Editing a nanobody against pyrimidine dimer DNA glycosylase

The target, pyrimidine dimer DNA glycosylase: MTRINVIPVEELSDQHLIAEYRELPRALKWKGLDISNAPDKYCLGVGHIKWGRKHWVFCFNRYKELVKEMEYRGFNPLFKEPPLDGINTDSYGYYIATPEDYKLNIKRIKERYLMKPDWYRWTKRVKPDYLKGI

The starting nanobody (both chains are numbered sequentially): QVQLQESGGGLVQPGGSLRLSCAASGRLSGSYAASWFRQAPGKEREFVAVAIFSADSIFYADSVQGRFTVSRDDAKNTVYLQMNSLKPEDTAVYYCAINERITKYEQKEYWGQGTQVTVSA

A model of the two together, with the target as the first chain:
Amino acid sequence: MTRINVIPVEELSDQHLIAEYRELPRALKWKGLDISNAPDKYCLGVGHIKWGRKHWVFCFNRYKELVKEMEYRGFNPLFKEPPLDGINTDSYGYYIATPEDYKLNIKRIKERYLMKPDWYRWTKRVKPDYLKGI
Amino acid sequence: QVQLQESGGGLVQPGGSLRLSCAASGRLSGSYAASWFRQAPGKEREFVAVAIFSADSIFYADSVQGRFTVSRDDAKNTVYLQMNSLKPEDTAVYYCAINERITKYEQKEYWGQGTQVTVSA
Repeated sequence: MTRINVIPVEELSDQHLIAEYRELPRALKWKGLDISNAPDKYCLGVGHIKWGRKHWVFCFNRYKELVKEMEYRGFNPLFKEPPLDGINTDSYGYYIATPEDYKLNIKRIKERYLMKPDWYRWTKRVKPDYLKGI
Repeated sequence: QVQLQESGGGLVQPGGSLRLSCAASGRLSGSYAASWFRQAPGKEREFVAVAIFSADSIFYADSVQGRFTVSRDDAKNTVYLQMNSLKPEDTAVYYCAINERITKYEQKEYWGQGTQVTVSA
């Protein structure tokens, strides 16, 4: 299952970086979709995409960061602009990740990494410390 | 801790212009976003604009699109809201907020105290 991450894009494996880039449009193309009861706090699983739609400023900026990182690593993403489908002016849209959010995100990344540790690559980047020795 | 000081509000006639400033008390680290909100008496706070400087993107509420412009002066640690073609409906207290990354895992949000804009004949 792919996700929107809150850890720095530089720490993502090539695979997770590309996966998030492909996943993020689901949060930005929300016009006409129900966002009622969207979570205020970063979560994985149920409510995750609704959380992203509520925090569209974060997701917009995140998408641009993903593209910039992909280009740095020598990938050539076809779409470079966030596919924003309207602006939700009823919400602030910005999100400040907390230490608990980072821990939750890293926990999921560790779980996926341990399923296929030799498959993940960090082109032009160093594997983050929390994945070393595990 | 960074503090924000808003200024530039005042009384202006319909069709007039004002330039609001949001000055930070210290050097902001890179990659930040600045937002403007407003609140009229008896109403909820309303989004006006957001500049996502890390993404070189600026968005405006429909009610101000084409009349208001956000910009910044990095040398002065100041974000601006240029308000043209002002209408009585623009009367409100205007607030700025700045969000920045302090460290790899730490982000901060700062709010100003607000500046009054009054548009009346």

All structures here are computed rather than measured, and each change in binding reflects how a structure prediction model scores that variant's interface.

Round 1. S35→A, in the binder's CDR1, scores below the starting design, which remains the reference. The serine has no consistent contact with the target. Alanine rests against target Y92, but binder Y105 loses its contact with target Y102. The gain may not cover that loss, or the serine hydroxyl may help support the nanobody's own structure.

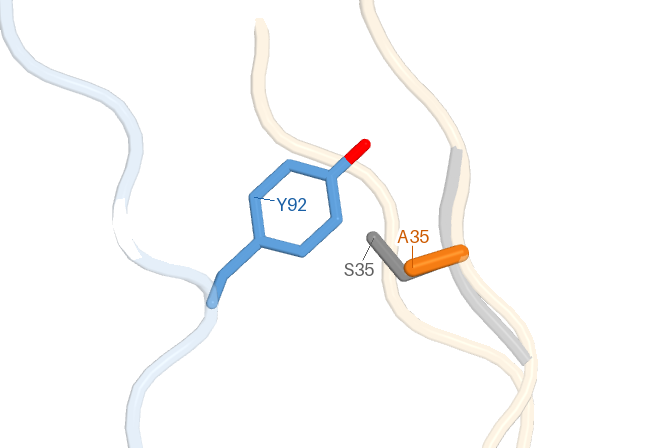
S35→A beside target Y92, with the old binder laid onto the new pose, the old side chain gray, the new one orange and the target blue. Here and below, any dashes link polar atoms that lie close in one sampled model; some don't hold up in repeat predictions, and the text doesn't count them.

Round 2. A33→T + A55→E, in CDR1 and CDR2, ranks lower than the reference. Beforehand, A33 grazes target Y94 and A55 lies against target K64. Both replacements are larger and more polar, but the variant cannot be placed reliably on the target, and neither edit can be singled out as the cause.

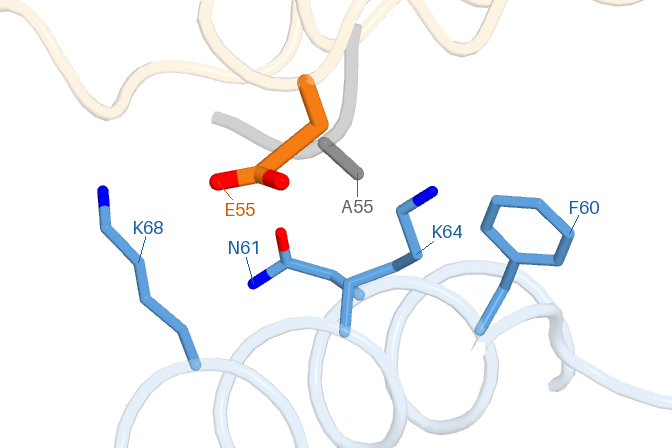
A55→E with target F60, N61, K64 and K68, the variant laid onto the earlier design's pose.

Round 3. Y105→V, in CDR3, is expected to be a much weaker binder. The tyrosine packs against target P8 and Y102 and hydrogen bonds to target E11. With valine, the model finds no convincing binding arrangement. A short, branched side chain probably cannot cover the same surface, and it has no hydroxyl to offer the glutamate.

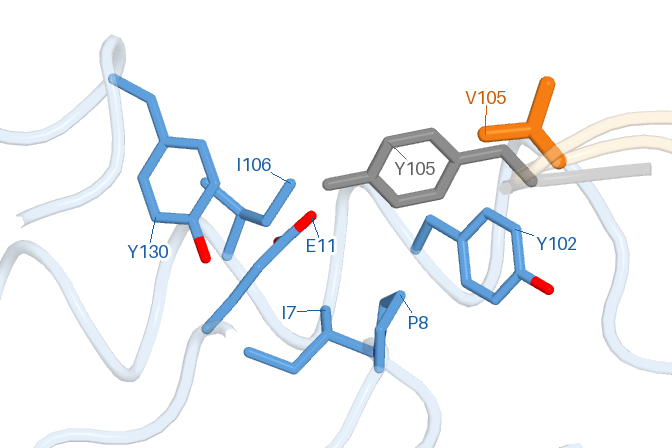
Y105→V with target P8, E11, Y102 and their neighbors.

Round 4. K104→L + Y105→H, both in CDR3, is inferior by the score. Leucine keeps the lysine's contact with target P8. Histidine still meets target Y102 but gives up the tyrosine's contact with P8 and its hydrogen bond to target E11. The smaller ring seems to do only part of the job, although the leucine may also contribute to the decline.

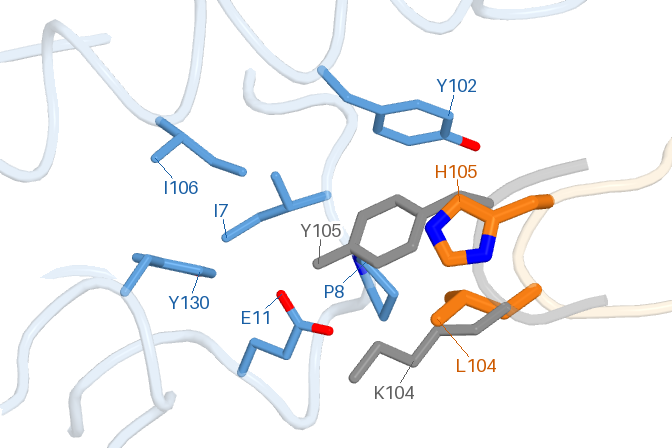
K104→L + Y105→H with target P8, E11, Y102 and their neighbors.

Round 5. F59→Y, in CDR2, scores far below the reference. The phenylalanine sits among four hydrophobic target residues, W56, F60, L84 and I87, whereas the tyrosine variant has no dependable pose. The only addition is a hydroxyl, which suggests that this patch lacks either the room or a hydrogen bonding partner for it.

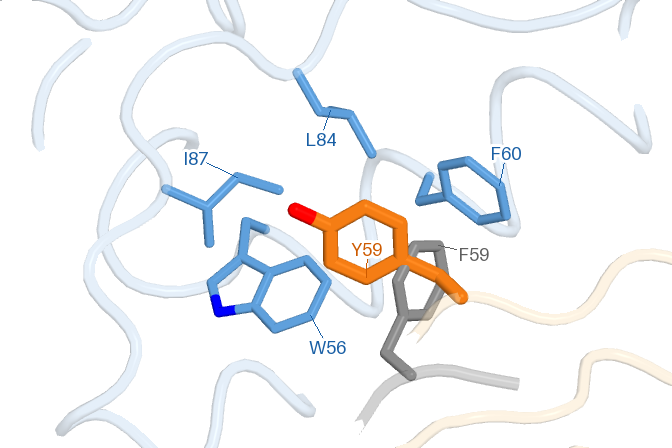
F59→Y with target W56, F60, L84 and I87.

Round 6. With S57→Y + N99→H, in CDR2 and CDR3, the design ranks lower. Tyrosine lies against target F60, as the serine does. Histidine keeps the asparagine's contact with target Y94 and reaches target I96, while binder Y105 adds packing against target E11. These contacts do not explain the decline, but they show that touching more of the target need not improve the prediction.

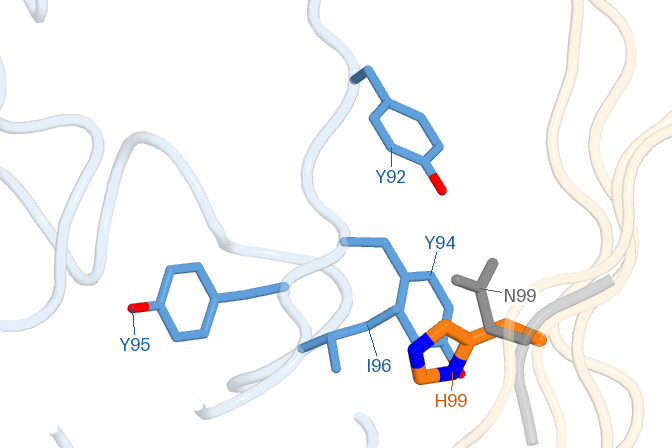
N99→H with target Y92, Y94, Y95 and I96.

Round 7. S35→N, in CDR1, is expected to weaken binding. Where serine makes no lasting contact, asparagine just brushes target Y92. Elsewhere, binder F59 loses target I87, and binder D62 comes close to target D90, bringing two negative charges together. Both a smaller and a larger residue at position 35 have now disturbed distant contacts, so serine may help set how the nanobody sits.

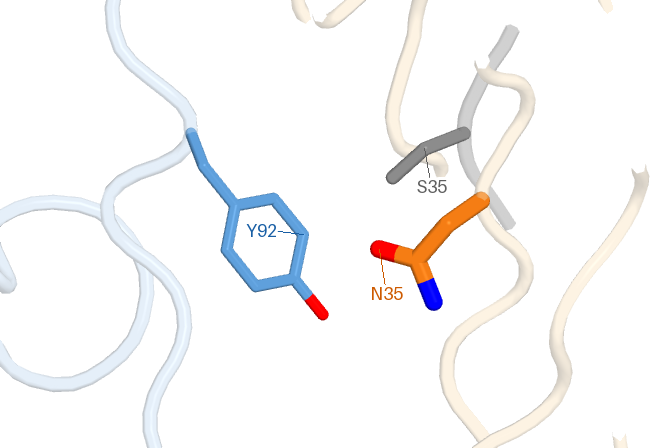
S35→N beside target Y92.

Round 8. Y105→L, in CDR3, ranks far lower than the reference. No reliable pose emerges to replace the one in which tyrosine meets target P8, E11 and Y102. Leucine is longer than valine but likewise lacks a ring and a polar tip, so hydrophobic bulk alone appears insufficient here.

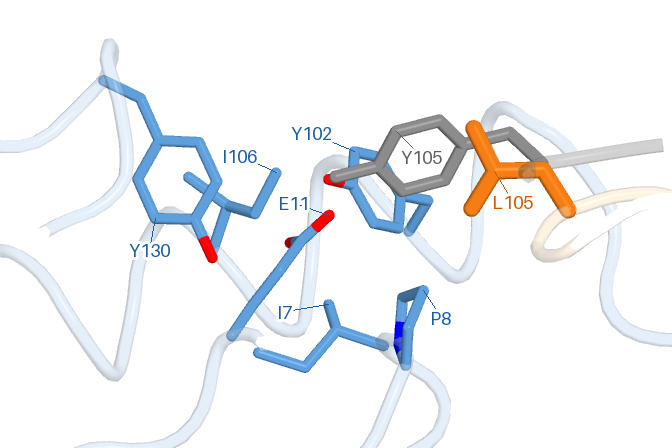
Y105→L with target P8, E11, Y102 and their neighbors.

Round 9. N99→R, in CDR3, scores below the reference. The compact, neutral asparagine rests on target Y94, while the arginine variant's placement is uncertain. A long, charged side chain may be hard to fit beside this aromatic loop. The histidine of round 6 is also larger than asparagine, consistent with limited room, though it was not tested alone.

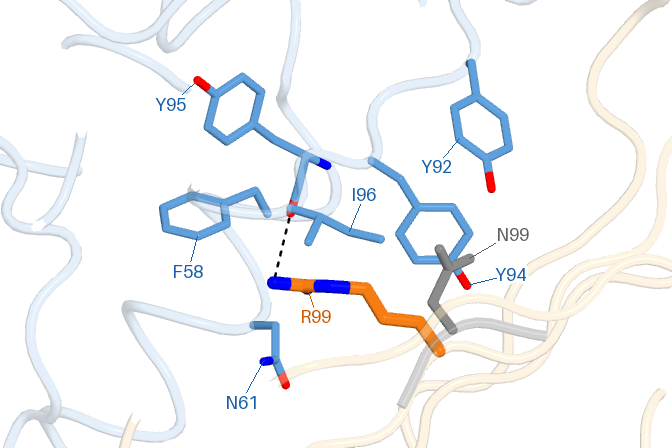
N99→R with target Y92, Y94, I96 and their neighbors.

Round 10. K104→P, in CDR3, scores above the reference and takes its place. Proline keeps the lysine's contact with target P8, and the adjacent binder Y105 now packs against target E11 as well as hydrogen bonding to it. Because proline restricts the backbone, it may hold the loop in a shape that presents the tyrosine well.

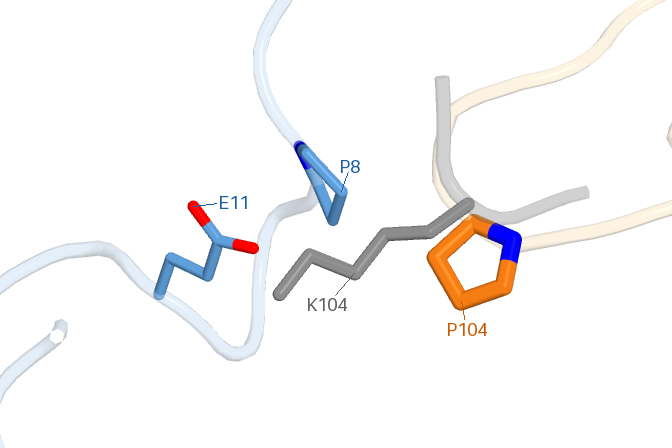
K104→P with target P8 and E11.

Round 11. S54→T, in CDR2, is inferior by the score to the new reference. Both side chains hydrogen bond to target N61, so the contacts offer no explanation. Threonine's extra methyl group might crowd the site or alter the loop's preferred shape.

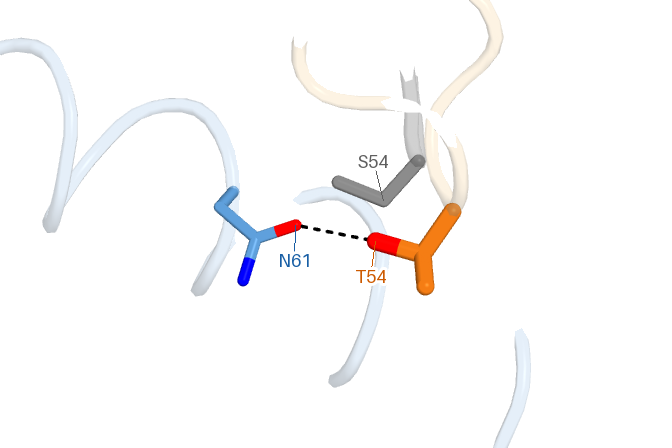
S54→T beside target N61.

Round 12. For F59→W + R101→L, in CDR2 and CDR3, the prediction is a much weaker binder. In the reference, F59 nestles against target W56, F60, L84 and I87, and R101 forms a salt bridge with target E65. The variant yields no trustworthy pose. Tryptophan may be too large for a site that also disfavors tyrosine, and leucine cannot make the salt bridge. Either edit could account for the result.

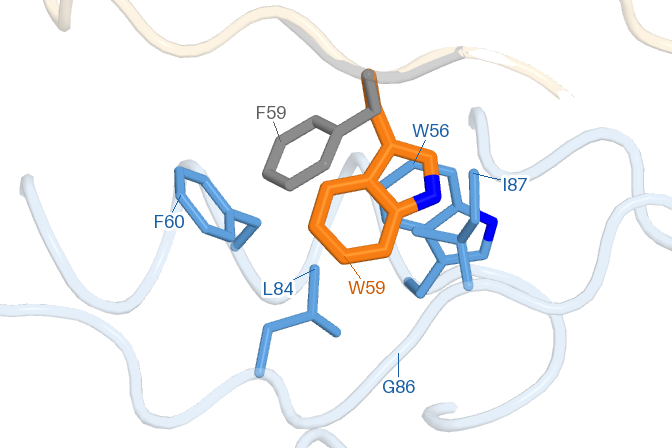
F59→W with target W56, F60, L84, G86 and I87, the variant laid onto the earlier design's pose.

Round 13. E109→R, in CDR3, ranks lower. In the current reference the glutamate only skims target Y92 and I96. Arginine makes equally faint contact with target Y94 and I96, and binder framework residue F47 loses target I87. Reversing the charge appears to gain little on a surface made of aromatic and aliphatic side chains.

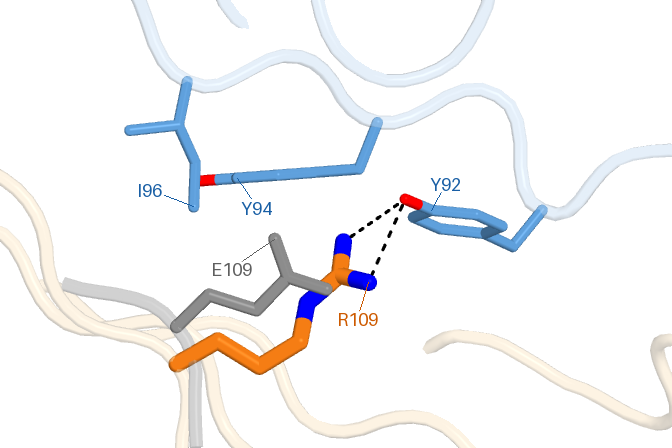
E109→R with target Y92, Y94 and I96.

Round 14. A33→I + E109→M, in CDR1 and CDR3, is superior by the score and becomes the reference, with P104 retained. Here alanine touches only target Y94, whereas isoleucine also reaches target V57 and N61. Methionine packs against target Y94 and I96, replacing the glutamate's glancing contacts. Both edits bring nonpolar bulk to a largely hydrophobic surface, a plausible source of the gain, but their separate contributions are unknown.

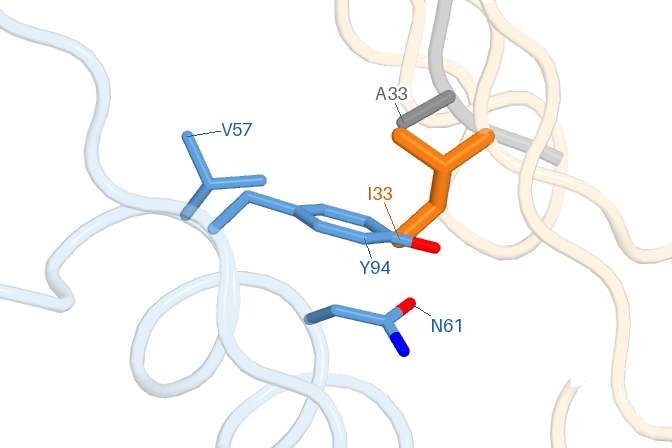
A33→I with target V57, N61 and Y94.

Round 15. Y105→G, in CDR3, scores far below the reference. Glycine removes the side chain that packs against target P8, E11 and Y102 and hydrogen bonds to E11, and the model can no longer place the binder with confidence. The extra backbone flexibility may add to the cost. The improvements made elsewhere evidently do not make this tyrosine dispensable.

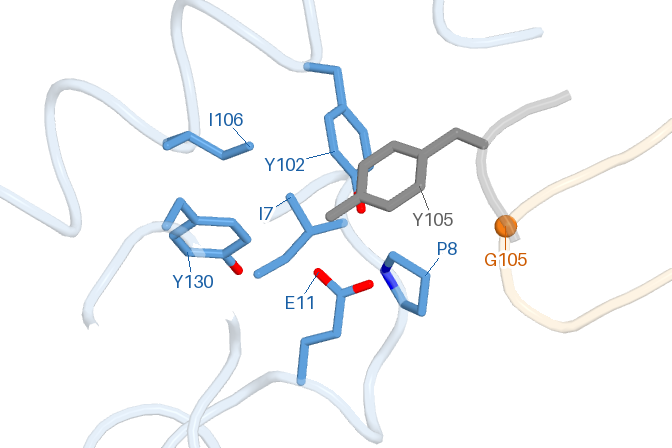
Y105→G with target P8, E11, Y102 and their neighbors.

Round 16. I52→V + S54→E, both in CDR2, is expected to bind more weakly. Isoleucine touches target V57, F60 and N61, but the shorter valine keeps only F60. Glutamate loses the serine's hydrogen bond to target N61 and finds no stable partner. Nearby, binder V50 gains target F60, while binder S57 trades F60 for contact with target K64 and a hydrogen bond to target E81. These new contacts apparently fail to offset the losses, to which both edits may contribute.

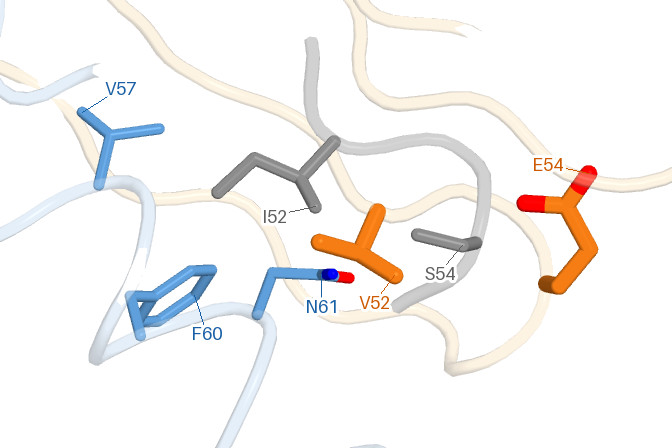
I52→V + S54→E with target V57, F60 and N61.

Round 17. T103→A, in CDR3, ranks higher and is carried forward as the reference. Neither threonine nor alanine makes sustained contact with the target, so the contacts leave the gain unexplained. Removing a branched side chain just before binder P104 may let the loop settle more easily.

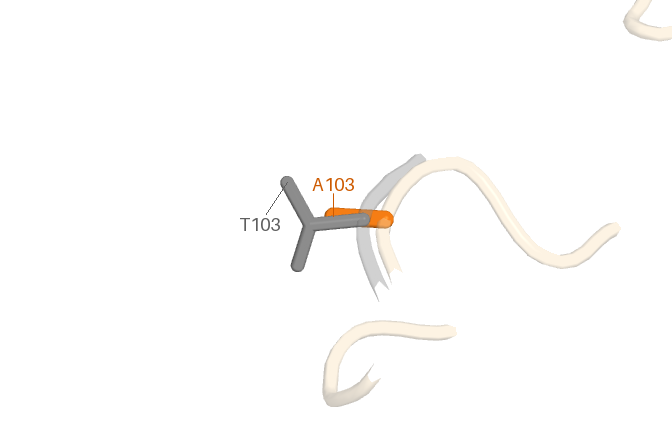
T103→A, with no target residue close enough to be drawn.

Round 18. A55→E, in CDR2, scores below the reference. Alanine packs against target F60 and K64. Glutamate keeps K64 and forms a salt bridge with target K68, but loses F60. Binder S54 also loses its hydrogen bond to target N61 and its backbone hydrogen bond to K68. Binder I52 trades target V57 for K64, while binder F47 and V50 gain target W56 and F60, respectively. The salt bridge seems to come at the price of displacing a well-seated loop. This edit may therefore have contributed to the decline in round 2.

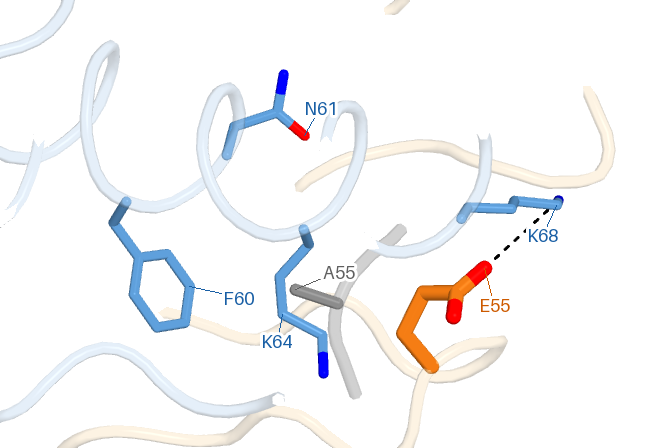
A55→E with target F60, N61, K64 and K68.

The best design is the reference from round 17, carrying A33→I + T103→A + K104→P + E109→M. It ranks far higher than the starting design, and its interface is predicted with confidence.

Its sequence is: QVQLQESGGGLVQPGGSLRLSCAASGRLSGSYIASWFRQAPGKEREFVAVAIFSADSIFYADSVQGRFTVSRDDAKNTVYLQMNSLKPEDTAVYYCAINERIAPYEQKMYWGQGTQVTVSA

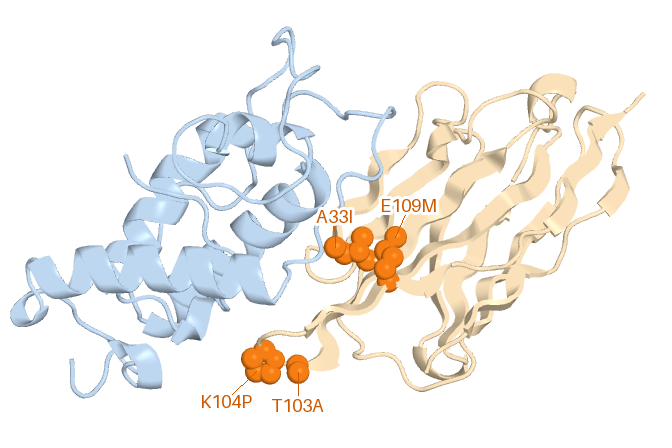
The whole final complex, with the target pale blue, the binder pale orange and the side chains that differ from the start as orange spheres.

Against this target, the predictions most strongly favor two aromatic anchors on the binder. Position 59 suits phenylalanine, set among target W56, F60, L84 and I87. Position 105 suits tyrosine, which in the final design packs against target P8, E11, Y102 and I106 and hydrogen bonds to E11. Proline at binder position 104 and alanine at 103 are favored, possibly for their effect on loop shape.

Around these anchors, the favored surface is largely nonpolar. Binder V50 and I52, together with I33, cover the target helix bearing W56, V57, F60 and N61. Binder M109 and Q107 meet target Y94 and I96, respectively, while framework F37 rests on target Y92 and framework F47 on target I87 and T89. I33 and M109 are supported only as a pair. Small side chains are preferred at binder positions 54 and 55, serine to hydrogen bond with target N61 and alanine to lie against target F60 and K64. Serine at 35 and asparagine at 99 are also best retained.

The predictions argue against enlarging binder F59, replacing Y105 with an aliphatic residue or glycine, and introducing glutamate at 55 or arginine at 99 or 109. An added contact, even a salt bridge, can leave a design ranking lower when the surrounding fit shifts to accommodate it.